User: Here are a target, an integron cassette protein from bacteria, and a 93-residue minibinder. How does the starting design sit?

Target: MKSLKRGKNTSKLEVTNISQHGFWILLSGKEYFLPFEKFPWFKNASIADLTNIKLLHKTHLYWPTLDVDLSTNIIENPENYKLIAS

Starting design: MSALELLIRIVRRYVPDPVVRHLVRRFAERKYESVEDMRRYAKKLVTKLYQFGFMDESVAERIIREVEKASEESLERLRAEIKRILEEFEANQ

Predicted structure:
Amino acid sequence: MKSLKRGKNTSKLEVTNISQHGFWILLSGKEYFLPFEKFPWFKNASIADLTNIKLLHKTHLYWPTLDVDLSTNIIENPENYKLIAS
Amino acid sequence: MSALELLIRIVRRYVPDPVVRHLVRRFAERKYESVEDMRRYAKKLVTKLYQFGFMDESVAERIIREVEKASEESLERLRAEIKRILEEFEANQ
């Protein structure tokens, strides 16, 4: 049986819920919702792709297998970044 | 100064920042299937640099417009110069 090392991360970054409408992440005690409508790169991603998430420097989230980079500010304020394309 | 030169200057200024290094390394080291693939990723790089606060929106829009019109030679030169900036920074660690 494989060890579940991601659940022991002290930064507490993990994907917590996935639905047909989007998915939730938990980062340092705060939950963020990423709707597929706003972030369409994730809609057809596998569970493995979505859960393969890294925290780079405080608020930089990186999904290696999807080549997606987002900040928590972008997730919370997607309407403020007109260059975000579906 | 041209908008591609402006991008190179921004990268050189901020290469000490590990977010910038992450973003530009992905662009410089990716194997591209076509010029259009490279153009798409150059625009993604500019967009991410803007979104993470390393340039303002009007600068990003200027650079994206030039990337859309850039020749293959100009894009390859951009990629090469970014790779050189990374190598110089890492050599001085």

Expert: The structures and binding changes here are all computed from modelled interfaces, not measured. The binder's helix 2 lies against target strands: P18, V19, H22, L23 and R26 cover a patch made of the target's L56, H57, H60, Y62, D67 and D69. From binder helix 3, K44 forms a salt bridge with target D67, K48 rests on target D69, and F52 lies across target H60 and D69 to S71. The binder's T47, Y50 and, in helix 4, E57 reach the target loop around K82 and L83.

User: What happens with K44->I and K48->I together, in binder helix 3?

Expert: This mutant is expected to be a much weaker binder than the start. Isoleucine cannot replace the lysines' positive charge beside target D67 and D69, which may be the cause. No reliable pose emerges, though, and the paired edits cannot be judged separately. The starting design stays.

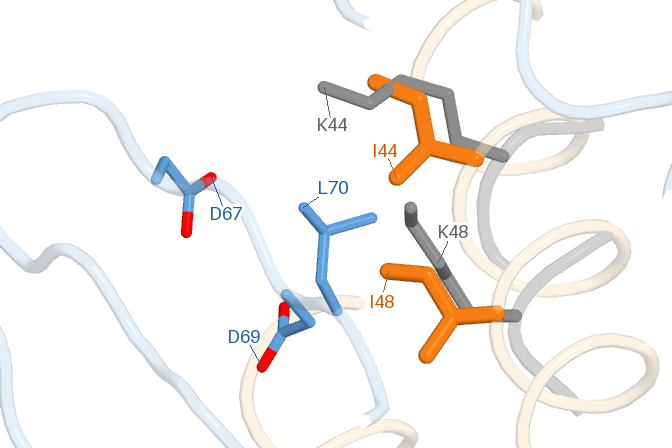
K44->I and K48->I near target D67, D69 and L70, with old side chains gray, new ones orange and target residues blue. In every panel, a dashed line is a polar contact in that particular model; the description keeps to bonds found in a majority of the models.

User: What about L23->I, in helix 2?

Expert: Computed binding goes up, making this the best design so far. Leucine rests against target D69, while isoleucine, branched nearer the backbone, only grazes it. Binder K44 also gains a hydrogen bond to the backbone of target D67. Less greasy bulk against an acid may help, but the contacts give no firm explanation.

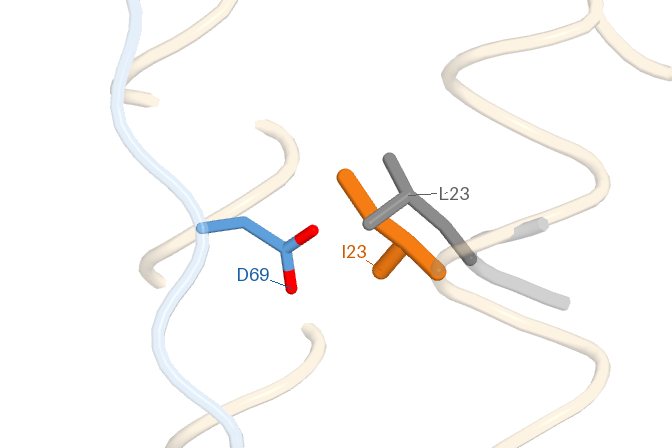
L23->I beside target D69.

User: Keeping I23, how does R26->A fare?

Expert: Computed binding is about level with the best design so far, so R26 stays. The arginine packs against and hydrogen-bonds to target Y62, and forms salt bridges with target D67 and D69. Alanine hardly reaches D67. Those links look valuable, yet they seem dispensable, perhaps because the binder's lysines still supply charge nearby.

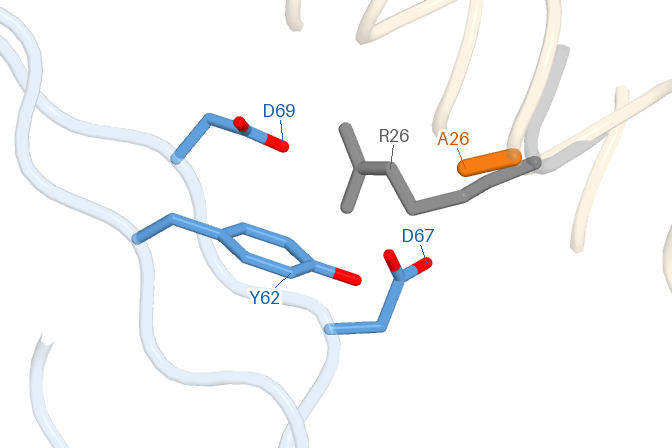
R26->A with target Y62, D67 and D69.

User: And K44->M, in helix 3?

Expert: The mutant is expected to be a weaker binder, and the edit is dropped. Lysine offers target D67 a salt bridge and a backbone hydrogen bond, whereas methionine makes only glancing contact. Binder V19 also loses touch with target H60. Since methionine is similarly long and flexible, the missing charged tip is the likely cause.

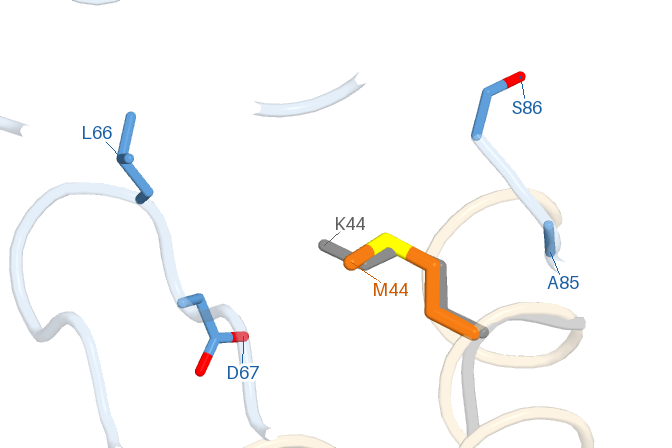
K44->M with target L66, D67, A85 and S86.

User: What does V19->S do in helix 2?

Expert: It raises computed binding, so S19 joins I23 in the best design so far. Valine simply packs against target H60. Serine keeps that contact and hydrogen-bonds to target H57 and H60, while binder I23 now meets H60 too. Histidine rings can donate or accept hydrogen bonds, so a small hydroxyl plausibly suits them. The gain comes even though binder K44 loses its backbone hydrogen bond.

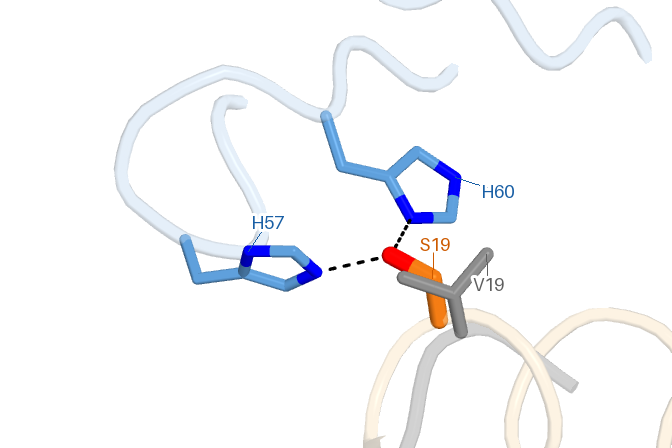
V19->S beside target H57 and H60.

User: How about H22->I, one turn along that helix?

Expert: Computed binding barely moves, and H22 is retained. The histidine touches target L56, H60 and Y62 and hydrogen-bonds to target D69. Isoleucine keeps only the packing against L56 and H60, while binder E57 gains contact with target K82. Covering that patch may matter more than the hydrogen bond.

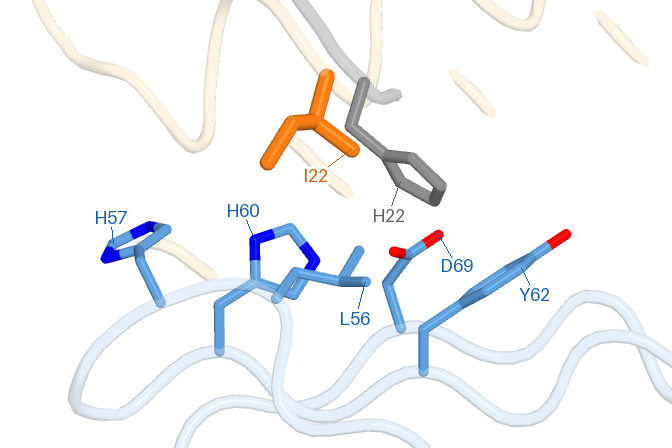
H22->I with target L56, H57, H60, Y62 and D69.

User: What comes of R26->M?

Expert: This mutant is expected to bind about as well as the best design so far, which stays as it is. Methionine still lies against target Y62, but gives up arginine's hydrogen bond to it and the salt bridge with target D67. As with alanine, the charge at this position appears to add little overall.

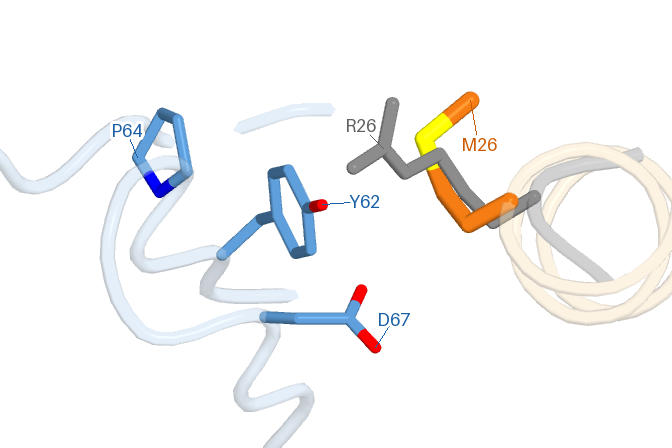
R26->M with target Y62, P64 and D67.

User: And F52->M, in helix 3?

Expert: Computed binding goes down sharply, so F52 stays. Its ring spans target H60, D69, L70, S71 and I74, and methionine loses D69 and I74 from that set. Hydrogen bonds from binder S19 to target H57 and from binder H22 to target D69 also disappear. A broad, rigid ring probably fills this site and steadies its neighbours better than a thin, flexible chain.

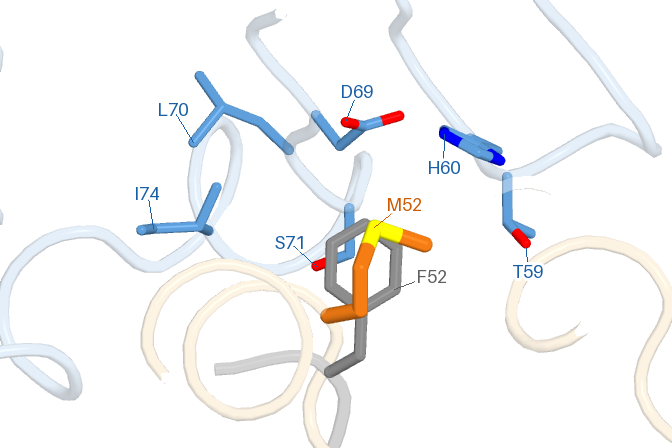
F52->M with target T59, H60, D69, L70, S71 and I74.

User: What is the effect of K48->D?

Expert: The result is expected to be a far weaker binder and is not kept. In the best design so far, K48 forms salt bridges with target D67 and D69, hydrogen-bonds to the D67 backbone and packs against D69. Aspartate loses all this and puts a negative charge near D69, where repulsion is likely. Binder K44 picks up a salt bridge to D69, apparently without making up the loss.

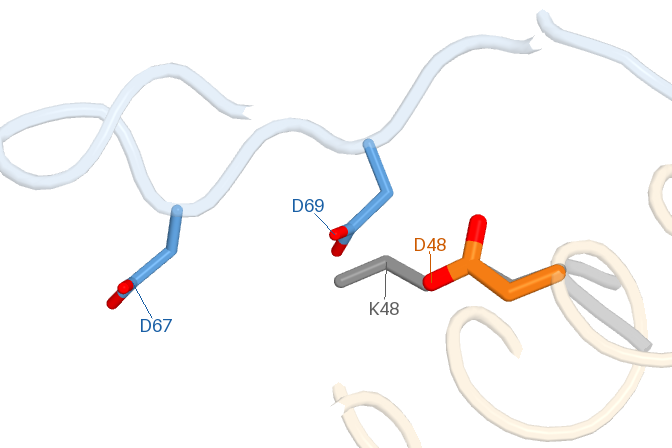
K48->D with target D67 and D69.

User: And K48->F at the same position?

Expert: Computed binding goes down, so the lysine stays. Phenylalanine lies against target H60 and D69 but forms neither the salt bridges nor the backbone hydrogen bond. The fall is smaller than with aspartate, possibly because the ring adds packing and brings no repelling charge.

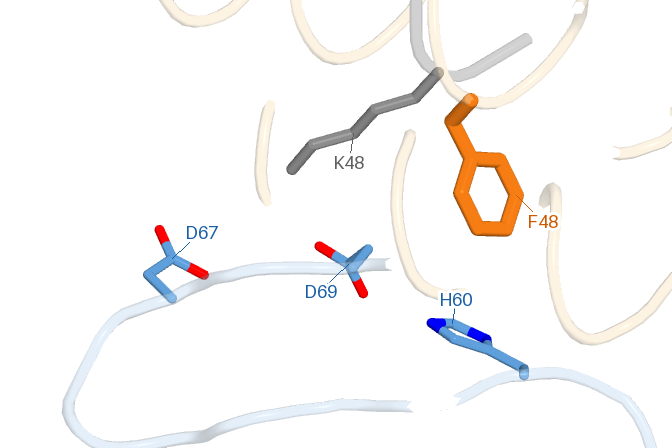
K48->F with target H60, D67 and D69.

User: How does K48->E do?

Expert: There is a steep drop in computed binding, and the edit is discarded. Glutamate, longer than aspartate, packs against target D69 and hydrogen-bonds to its backbone. Yet it still replaces lysine's salt bridges with an acid facing an acid, which probably outweighs those contacts.

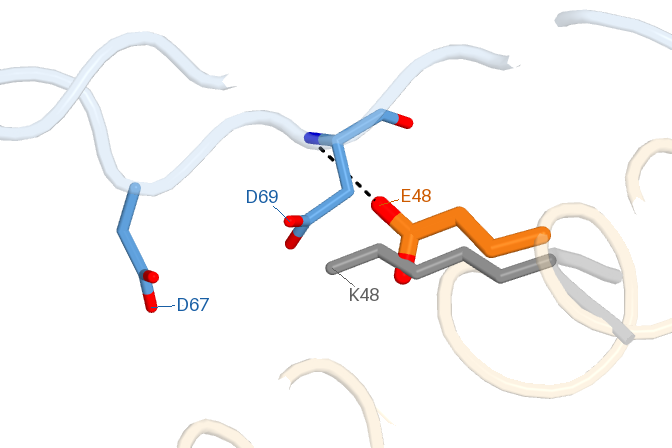
K48->E with target D67 and D69.

User: What about K48->I on its own?

Expert: It is expected to be a much weaker binder than the best design so far, so K48 remains. Isoleucine touches target D69 but has none of lysine's polar links to the two aspartates. With no like charge involved, this suggests that losing the positive charge is costly in itself. This edit could account for much of the loss in the earlier double isoleucine mutant.

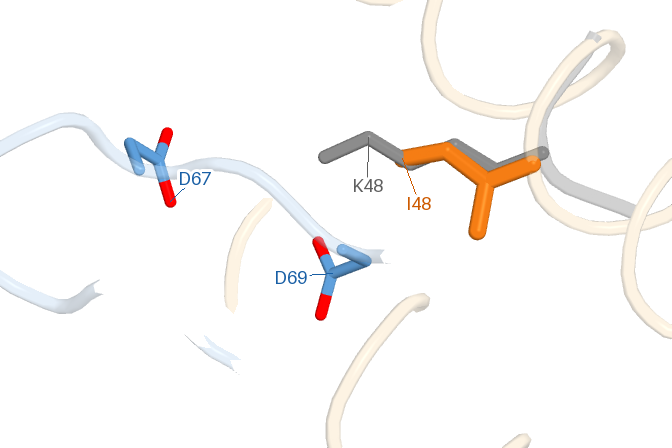
K48->I with target D67 and D69.

User: What happens when R26->K, in helix 2, comes with T47->S, in helix 3?

Expert: Computed binding goes down, and neither edit is carried forward. Lysine only skims target Y62 and D67, without arginine's hydrogen bond or salt bridge. Threonine packs against target I84, while serine, a methyl group smaller, just brushes target L83. The tolerance for alanine and methionine at position 26 casts suspicion on T47->S, but neither edit is tested alone.

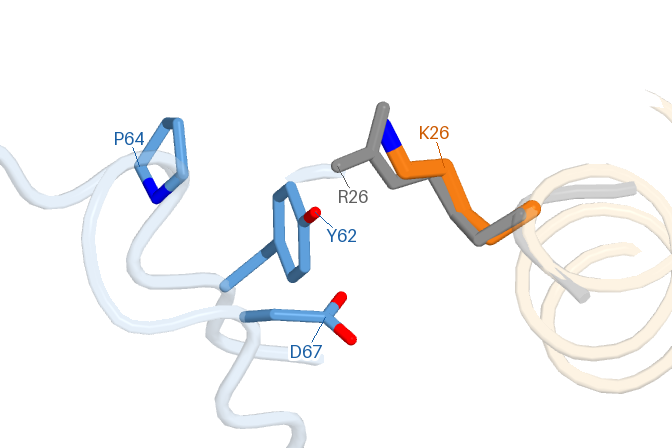
R26->K with target Y62, P64 and D67.

User: And R26->K together with F52->H?

Expert: This mutant is expected to be a far weaker binder, so both edits are left behind. Its pose is too uncertain for new contacts to be read. Histidine is smaller and more polar than phenylalanine and may fit poorly against target L70 and I74. That would agree with the F52->M result, although the lysine's share is unknown.

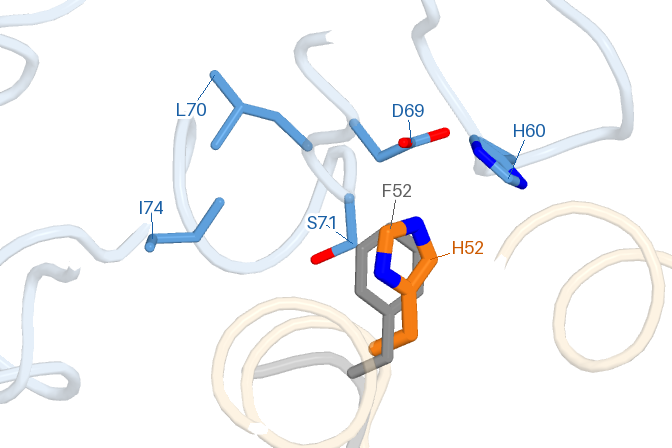
F52->H with target H60, D69, L70, S71 and I74.

User: What does S19->K do in helix 2?

Expert: Computed binding goes down a long way, and S19 is kept. Lysine still touches target H60 but loses serine's hydrogen bonds to target H57 and H60. Binder I23 also comes away from H60, and binder R26 loses its salt bridge with target D67. Taken with valine, this suggests that the spot favors a short hydrogen-bonding side chain and accommodates a long, charged one poorly.

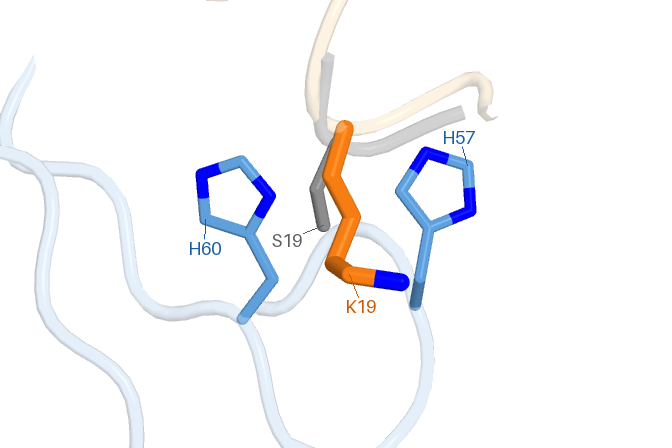
S19->K beside target H57 and H60.

User: How about Q51->M, in helix 3, with E57->Y, in helix 4?

Expert: The mutant is expected to be a stronger binder and becomes the best design so far. At binder position 51, glutamine lies against target I74 and Y81, whereas methionine meets target W41 and I74. Binder E57 scarcely contacts target L83, but tyrosine packs against target K82 and I84. Binder Y50 also shifts its hydrogen bond from the backbone of target N80 to that of K82. Both new side chains plausibly cover nonpolar surface better, though neither can be credited alone.

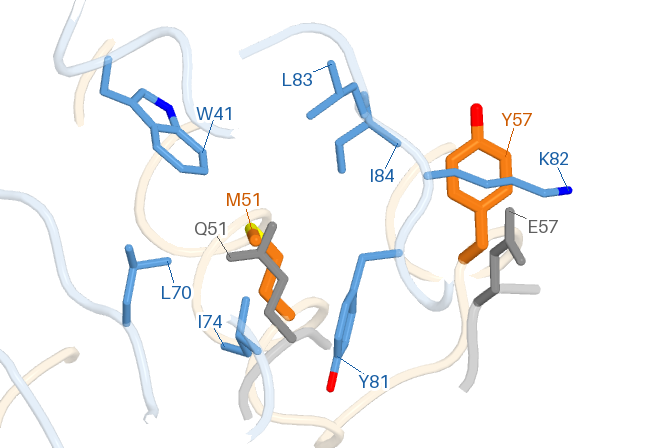
Q51->M and E57->Y with target W41, L70, I74, Y81, K82, L83 and I84.

User: Which design comes out best overall?

Expert: The one combining L23->I, V19->S, Q51->M and E57->Y. It is expected to be a much stronger binder than the start, and its interface is predicted with confidence.

Final design: MSALELLIRIVRRYVPDPSVRHIVRRFAERKYESVEDMRRYAKKLVTKLYMFGFMDYSVAERIIREVEKASEESLERLRAEIKRILEEFEANQ

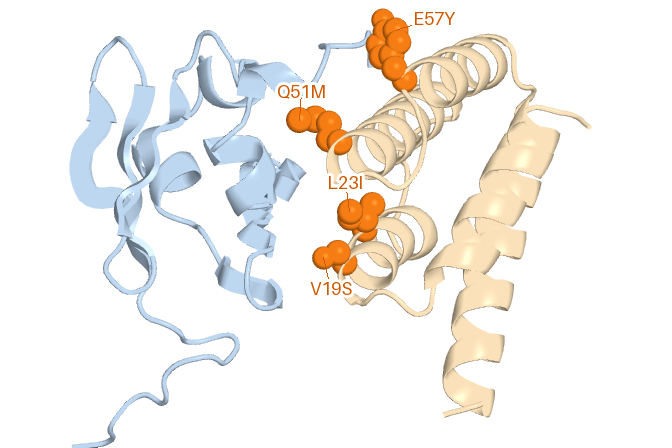
The whole final complex, with the target pale blue, the binder pale orange and side chains that differ from the start as orange spheres.

User: So what does this target want from a binder?

Expert: The predictions favor positive charge facing target D67 and D69, supplied by lysine at binder position 48 above all, and at 44. They favor phenylalanine at binder position 52, spanning target H60 to I74, and a small hydroxyl at 19, which in the final design hydrogen-bonds to target H60. Isoleucine is preferred to leucine at 23, for less clear reasons. Methionine at 51 and tyrosine at 57 are favored as a pair, covering target W41, I74, K82 and I84.

Binder positions 22 and 26 tolerate the nonpolar replacements tried, despite their polar contacts. The predictions argue against acids at 48, nonpolar replacements for either lysine, methionine at 52 and lysine at 19. They also disfavor R26->K paired with either T47->S or F52->H.